# Nanobody edits at the surface of a bacterial cupin domain

An arginine on one strand of the target, a bacterial cupin type-2 domain-containing protein, was the most distinctive residue of the site. The starting nanobody (VHH) surrounded it with two leucines, an aspartate, a serine and an asparagine. All structures and binding effects described here were predicted by computation, and none was measured in a laboratory.

Target sequence: MADGGMNVTKFEFKSHDSPDEVRAPDKTRVEVVRLAGFTLGRLNMEPGWRWSECVKPVVKTDSCQVSHVGYVVSGALTVRLNDGTEKTLKKGASYTIPPGHDAWVEGNERFVCIEVMSAEQYAKPA

Starting nanobody sequence: EVKLVESGGGLVQPGGSLRLSCAASGFTSSINLMGWYRQTPGKQRDLVADILSSGSPNYGDSVKGRFTISRDNTKNTVYLQMNSLKPEDTAVYYCAAAYKYPTRKLYWGQGTQVTVSS

Predicted complex (target, then binder):
Amino acid sequence: MADGGMNVTKFEFKSHDSPDEVRAPDKTRVEVVRLAGFTLGRLNMEPGWRWSECVKPVVKTDSCQVSHVGYVVSGALTVRLNDGTEKTLKKGASYTIPPGHDAWVEGNERFVCIEVMSAEQYAKPA
Amino acid sequence: EVKLVESGGGLVQPGGSLRLSCAASGFTSSINLMGWYRQTPGKQRDLVADILSSGSPNYGDSVKGRFTISRDNTKNTVYLQMNSLKPEDTAVYYCAAAYKYPTRKLYWGQGTQVTVSS
Repeated sequence: MADGGMNVTKFEFKSHDSPDEVRAPDKTRVEVVRLAGFTLGRLNMEPGWRWSECVKPVVKTDSCQVSHVGYVVSGALTVRLNDGTEKTLKKGASYTIPPGHDAWVEGNERFVCIEVMSAEQYAKPA
Repeated sequence: EVKLVESGGGLVQPGGSLRLSCAASGFTSSINLMGWYRQTPGKQRDLVADILSSGSPNYGDSVKGRFTISRDNTKNTVYLQMNSLKPEDTAVYYCAAAYKYPTRKLYWGQGTQVTVSS
């Protein structure tokens, strides 16, 4: 049976230092690389970043409605779900975050992660 | 019309210094990211450094400690101080900029040549 639904038909490689796209919302850099039918982003959030302050004005929802699958390269990010559950994601963690959350960078270190974004299915600007 | 105009490139000996400048005009909204990429023939443009409007810098590994990025938000101008230059720094240096709000587009200048040779 298929191992999680991945179907890659081409060998490709790209560096996030030479990205296909760069997005720079408030206190943020996102370097987007598109490979073999799926998209990866390296997300860099600065100290003081909070979704409800830096992203909410662009997407205009009460909370983040995006599903996230990722890995923490460095720094720490606290995620609060709408039900009040909180977790702090730290270097070396792999994570999934369901829709309905806020998040903020902890401390004075930049938060860096790699996230997998489906090209067809994930967050669009409002 | 959006324009990014680079200046300050040239020929320099190893160990020398150059200062690049890039002035942005024609942008209709706040510029959050300004920065520099460089390219050698046959290769992709690679990040050298960028800086957010907050003053938060970011550097490629090969230039950390040698290059300093800064910006003047009132002039929409970004600067790259390049010290301790090496022959490996030889490239065309491109200014880049991105808006804060809902655009995915990175804007590019025409490039300025930096050549480091003995």

Numbering is sequential along each chain and follows no antibody scheme. The binder's first two loops, CDR1 and CDR2, met the target at that arginine, Arg29, while CDR3 reached target Glu21, Val22, Asp26 and Val58. The binder's framework formed hydrogen bonds with target Asp17 and Ser18. Every edit was made in the binder, on the best design so far.

Variant 1. The CDR1 edit p.Leu33Ile yielded a binder predicted to grip the target far less firmly than the starting design. Leu33 had rested against target Ala24 and Arg29, whereas the variant could not be placed reliably on the target. Isoleucine matches leucine in size and hydrophobicity but branches nearer the backbone, which suggested that the shape of this side chain mattered.

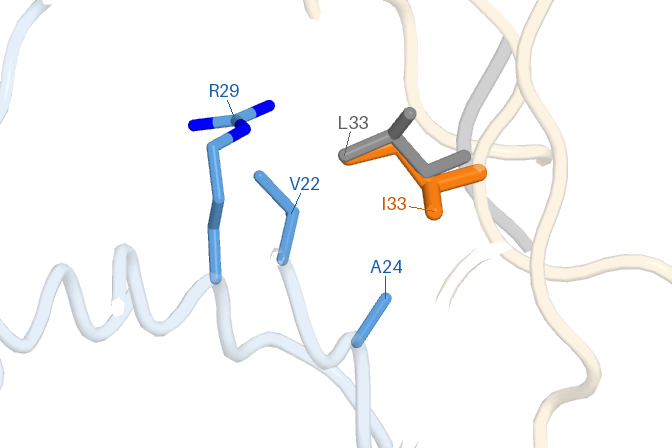
The p.Leu33Ile edit, with the old side chain in gray, the new one in orange, and target Val22, Ala24 and Arg29 in blue. These views use one predicted model apiece and draw its polar contacts as dashes; the text counts only contacts that most of the models share.

Variant 2. If tested, the CDR2 pair p.Ile51Leu and p.Leu52Asn was expected to come out far behind the starting design. Ile51 had only grazed target Arg29, but Leu52 had lain against target Lys27, Arg29 and Glu46. No dependable binding arrangement emerged. Those charged residues have hydrocarbon stems that leucine may cover better than polar asparagine, although the effects of the two edits could not be separated.

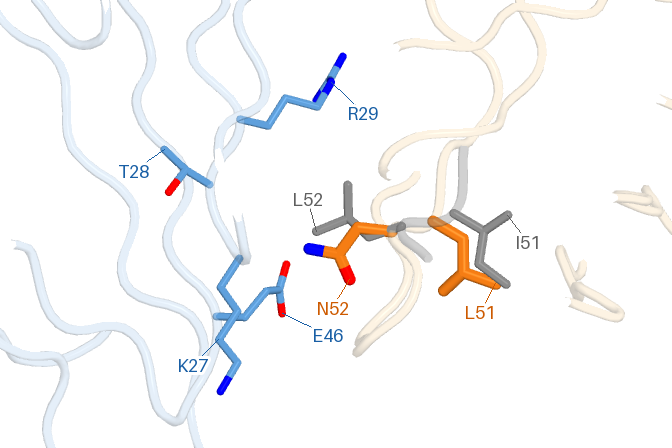
The p.Ile51Leu and p.Leu52Asn edits beside target Lys27, Thr28, Arg29 and Glu46.

Variant 3. In terms of predicted binding, p.Ile51Glu with p.Leu52Tyr made the binder far inferior to the starting design. Its position on the target was again uncertain. Tyrosine may have been too bulky for the space beside target Lys27, Arg29 and Glu46, or a charge at binder position 51, which usually faces a nanobody's core, may have unsettled CDR2.

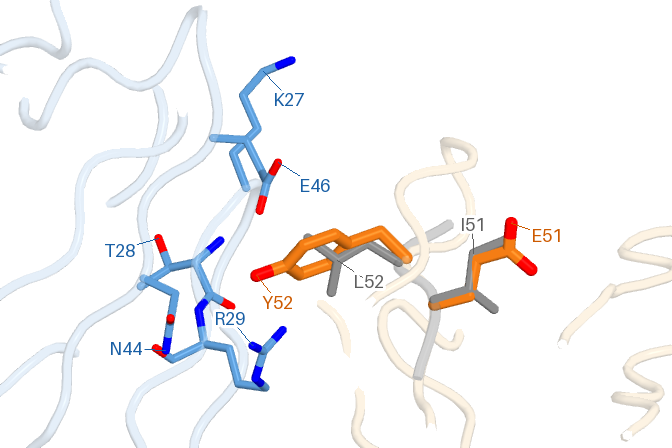
The p.Ile51Glu and p.Leu52Tyr edits near target Lys27, Arg29, Asn44 and Glu46.

Variant 4. Engineered into the starting design, the CDR3 edit p.Tyr101Trp loosened predicted binding. Tyr101 had leaned on Val58, a hydrophobic residue in a target helix. Tryptophan offers a larger ring system and lacks the hydroxyl, so it may have fitted this surface poorly, but the modelled complex was too uncertain to show its contacts.

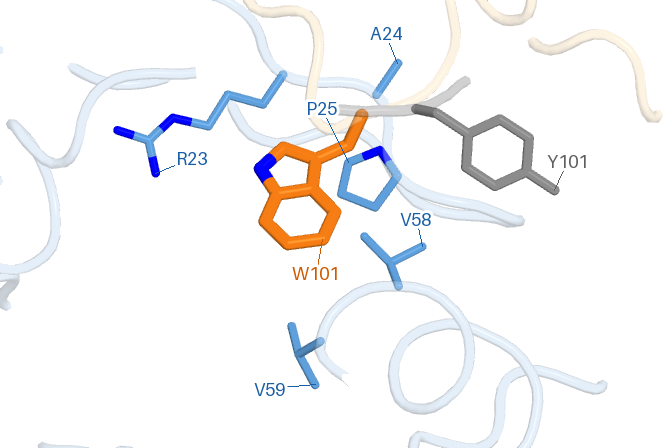
The p.Tyr101Trp edit with target Arg23, Ala24, Pro25, Val58 and Val59.

Variant 5. In the calculations, p.Arg104Leu in CDR3 appeared to compromise binding. Arg104 had packed against target Glu21 and formed a salt bridge with it, while lying near the like charges of target Arg23 and Arg34. Leucine settled against target Arg23 instead, and binder Leu52 lost its packing with target Arg29. A sizeable hydrophobic group may have suited this charged patch poorly. The starting design remained the best so far.

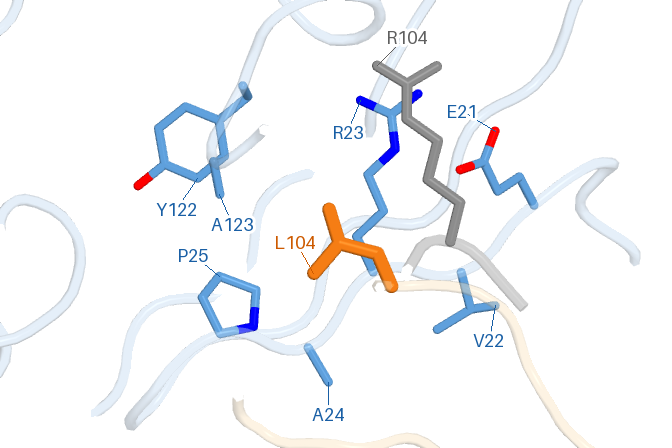
The p.Arg104Leu edit alongside target Glu21, Val22, Arg23 and Pro25.

Variant 6. Predicted binding under p.Leu33Pro and p.Leu52Ile was severely impaired. Both leucines had flanked target Arg29, and without them no credible placement was found. Proline restricts the backbone and removes its amide hydrogen, while isoleucine moves the side chain's branch point. Either could have spoiled the fit around the arginine.

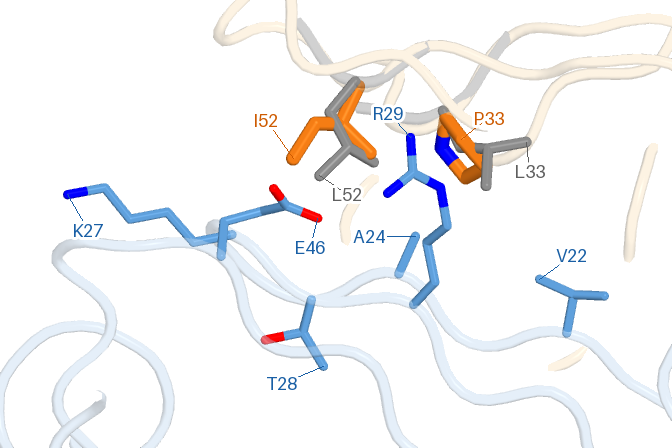
The p.Leu33Pro and p.Leu52Ile edits laid onto the earlier design's pose, with target Ala24, Lys27, Arg29 and Glu46.

Variant 7. Combining p.Leu33Arg with p.Tyr101Phe yielded a binder expected to hold the target much less firmly than the starting design. The new contacts could not be established. The first edit put a positive charge where leucine had touched target Ala24 and Arg29, making repulsion plausible. The second removed the hydroxyl from the ring beside target Val58, and its share of the loss was unknown.

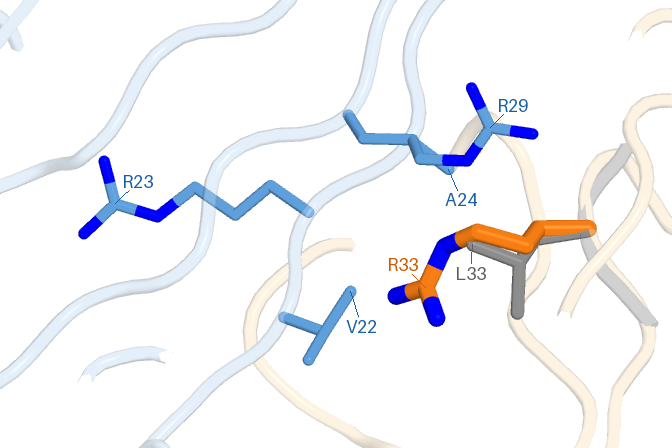
The p.Leu33Arg edit superimposed on the earlier design's pose, with target Val22, Arg23, Ala24 and Arg29.

Variant 8. If put to the test, p.Arg104Gly was predicted to come out ahead of the starting design. Glycine gave up the salt bridge to target Glu21 and only brushed target Glu21, Val22 and Arg23, while binder Tyr37 gained packing against target Pro19. The edit also removed the positive charge near target Arg23 and Arg34. Because leucine had done that too and fared worse, small size or backbone freedom probably contributed. This variant became the best design so far.

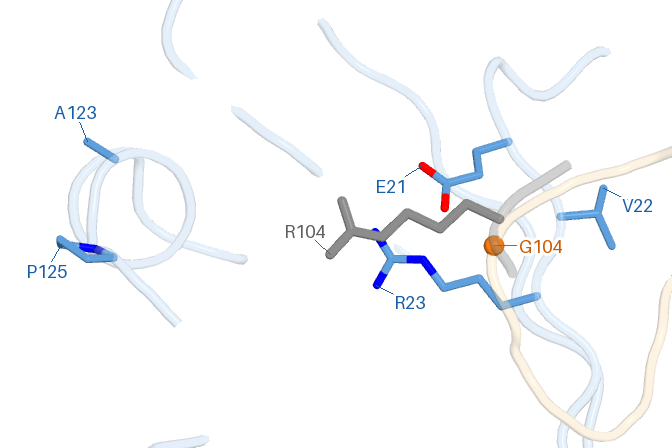
The p.Arg104Gly edit next to target Glu21, Val22 and Arg23.

Variant 9. For binding the target, the CDR2 edit p.Asn58Ser was computed to make the binder far inferior to the best design so far. Asn58 had lain against target Arg29, whereas the shorter serine formed a hydrogen bond with target Arg110. Target Arg29 also lost its packing with binder Leu52 and its hydrogen bond to the backbone of binder Ser56, and binder Tyr37 left target Pro19. The asparagine seemed to help seat the surrounding loop.

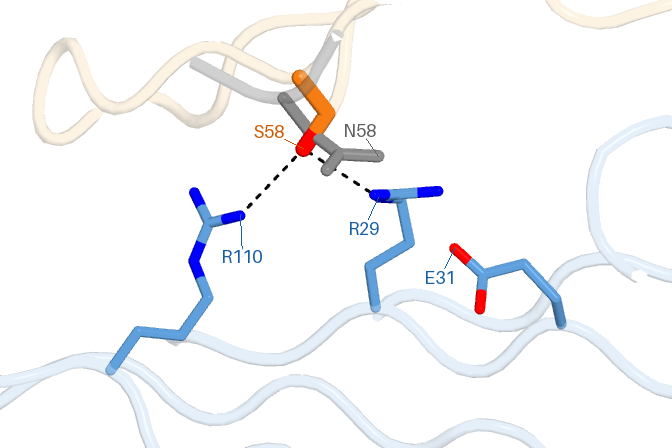
The p.Asn58Ser edit among target Arg29, Glu31 and Arg110.

Variant 10. Introduced together into the best design so far, p.Asn58Ser and p.Pro102Asp weakened modelled binding. This time Ser58 kept the packing against target Arg29, and binder position 102 made no lasting target contact as either residue. Binder Tyr101 gained contact with target Pro57, but binder Tyr37 again left target Pro19, and the backbone of binder Ser56 again lost its bond to target Arg29. The recurring losses suggested that serine acted partly through other binder residues.

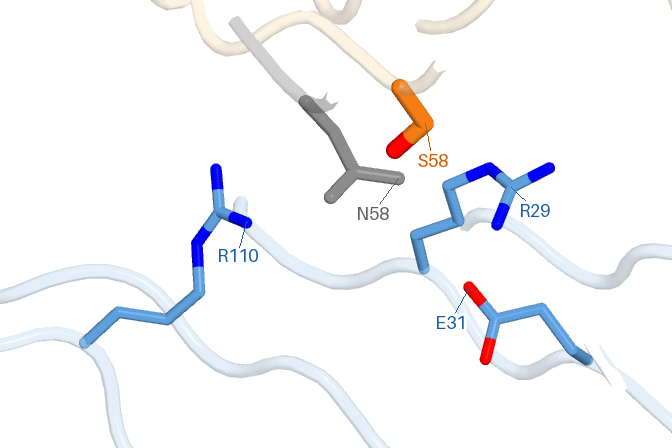
The p.Asn58Ser edit in this variant, with target Arg29, Glu31 and Arg110.

Variant 11. According to the predictions, p.Ser56Ala with p.Asn58Ser appeared to reduce binding. Ser56 had formed hydrogen bonds with target Glu46 and Arg110 and, through its backbone, with target Arg29. Alanine retained only the packing against Glu46. Ser58 scarcely reached either target arginine, and binder Leu52 no longer pressed on Arg29, consistent with a less snugly seated CDR2. Neither edit was carried forward from this variant.

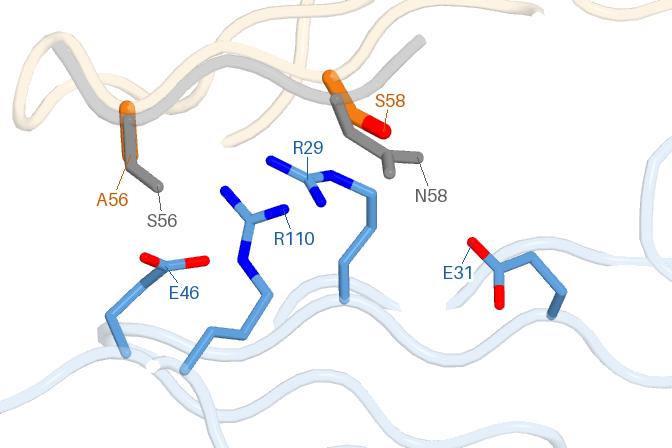
The p.Ser56Ala and p.Asn58Ser edits facing target Arg29, Glu31, Glu46 and Arg110.

Variant 12. Computed binding under p.Ser56Ala and p.Lys105Thr was improved. Ala56 again lay against target Glu46 without the serine's hydrogen bonds, and binder Leu52 lost its packing with that glutamate. Neither lysine nor threonine at binder position 105 touched the target steadily. The contacts did not explain the gain, and neither edit could be credited alone. Both joined p.Arg104Gly in the best design so far.

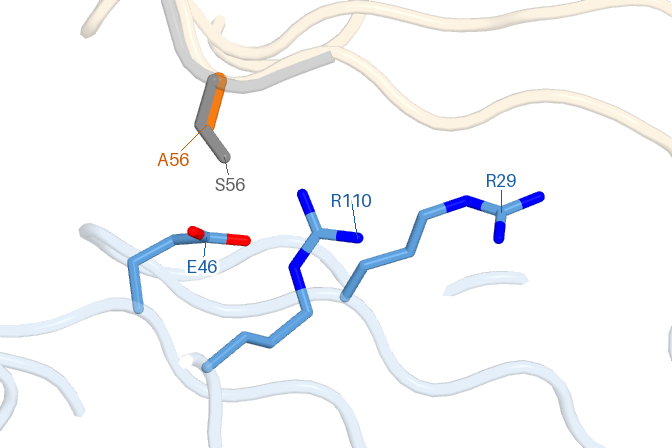
The p.Ser56Ala edit beside target Arg29, Glu46 and Arg110.

Variant 13. The CDR3 pair p.Gly104Asn and p.Thr105Asn yielded a binder predicted to grip the target more firmly than the best design so far. Asn104, like glycine, only skimmed target Val22 and Arg23. Where threonine had made no steady contact, Asn105 packed against target Glu21 and formed a hydrogen bond with the backbone of target Val22. An amide is well suited to pairing with a strand's exposed backbone, which offered a plausible reason, though the edits were not tried separately. Both were carried forward.

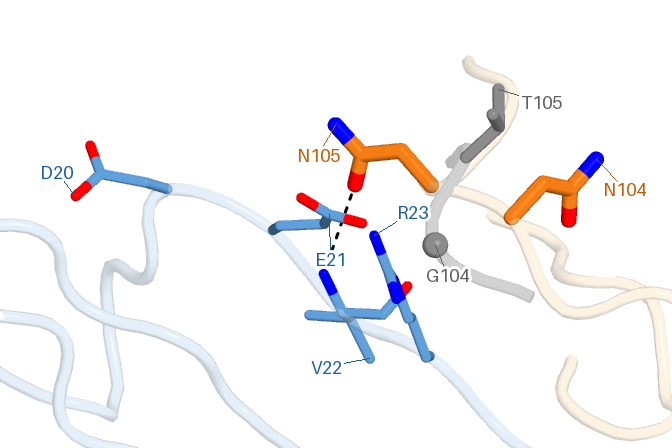
The p.Gly104Asn and p.Thr105Asn edits along target Asp20, Glu21, Val22 and Arg23.

Variant 14. In a test, p.Tyr99Glu with p.Asn104Phe would be expected to fall far behind the best design so far. Binder position 99 made only glancing contact with target Ala24 before and after. Phe104 spread across target Arg23, Pro25, Val58, Ala123, Lys124 and Pro125, but binder Gln44, Thr103 and Asn105 lost their packing with target Ser18, Pro25 and Glu21, respectively. The ring may have won its contacts by displacing the loop, or the new glutamate may have disturbed the shape of CDR3.

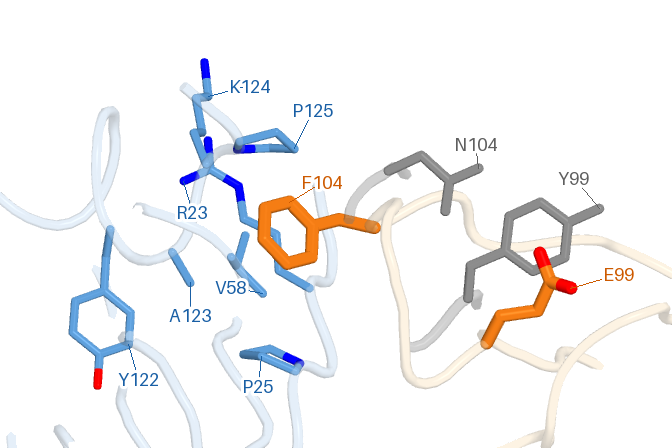
The p.Tyr99Glu and p.Asn104Phe edits with target Arg23, Pro25, Val58 and Tyr122 to Pro125.

Variant 15. In terms of modelled binding, p.Ala56Thr left the binder greatly inferior to the best design so far. In that design, Ala56 sat against target Glu46 and also showed the backbone hydrogen bond to target Arg29. Threonine lost the bond and hardly touched Glu46. The backbone of binder Pro57 lost its hydrogen bond to target Arg110, and binder Thr103 and Asn105 no longer packed against target Pro25 and Glu21. Since serine had been accommodated here, the likely difficulty was threonine's extra methyl branch.

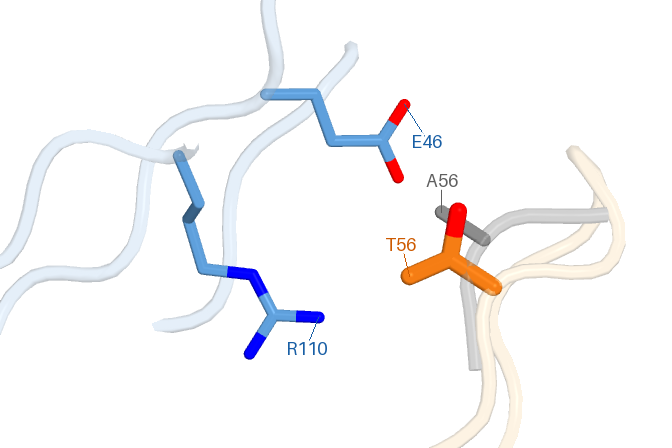
The p.Ala56Thr edit near target Glu46 and Arg110.

Variant 16. Built into the best design so far, p.Asn32Ser and p.Tyr101Thr roughly preserved predicted binding. Asn32 had bonded to the backbone of target Ala24 and Pro25, whereas serine bonded to and packed against Ala24 alone. Thr101 gave up the tyrosine's contact with target Val58 and its hydrogen bond to the backbone of target Cys54, and merely grazed target residues 23 to 25. Binder Arg45 lost its backbone bond to target Ser18, and binder Thr103 its packing with target Pro25. In apparent compensation, binder Pro102 settled on target Pro25 and Val58, and binder Leu106 paired backbone to backbone with target Val22. The edits were not kept.

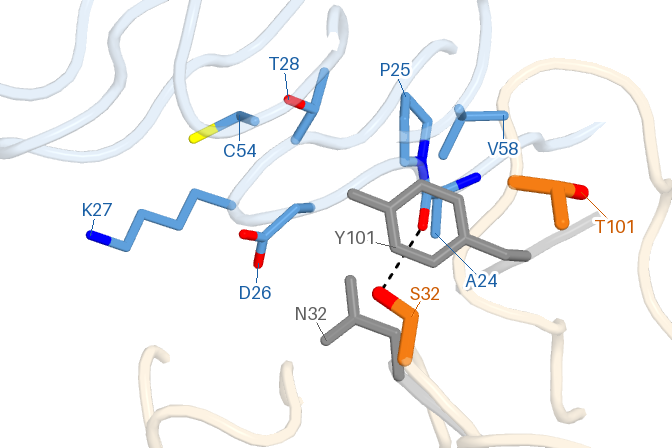
The p.Asn32Ser and p.Tyr101Thr edits with target Ala24, Pro25, Cys54 and Val58.

The best design overall was variant 13, which differed from the start by p.Ser56Ala, p.Arg104Asn and p.Lys105Asn. It was predicted to bind far better than the starting nanobody, and its interface was modelled with moderate confidence.

Final nanobody sequence: EVKLVESGGGLVQPGGSLRLSCAASGFTSSINLMGWYRQTPGKQRDLVADILSSGAPNYGDSVKGRFTISRDNTKNTVYLQMNSLKPEDTAVYYCAAAYKYPTNNLYWGQGTQVTVSS

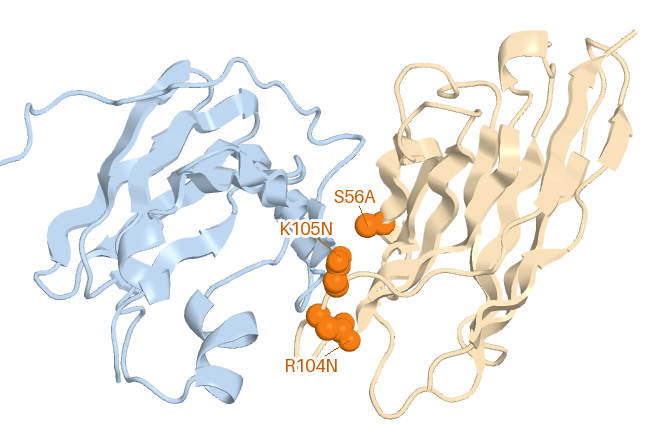
The whole final complex, with the target in pale blue, the binder in pale orange and the side chains that differ from the start as orange spheres.

The predictions favored a binder that enclosed target Arg29 with Leu33, Leu52 and Asn58 and met its charge with Asp50, which was never edited. Every variant that replaced one of the first three fared worse, although Leu52 was changed only alongside other residues. Binder position 56, against target Glu46, suited a small, unbranched side chain. Binder framework residues 44 to 47 at target Asp17 and Ser18, and the salt bridge from binder Lys100 to target Asp26, extended the interface but were not probed.

Along the target strand around Glu21 and Arg23, the predictions favored glycine or a compact, neutral asparagine at binder position 104, next to an asparagine at 105 that reached the target backbone. Binder Asn32 and Tyr101 could be exchanged together for small hydroxyl-bearing residues with little predicted effect. The results argued against tryptophan at binder position 101, a positive or bulky hydrophobic side chain at 104, and branching close to the backbone at 33 or 56.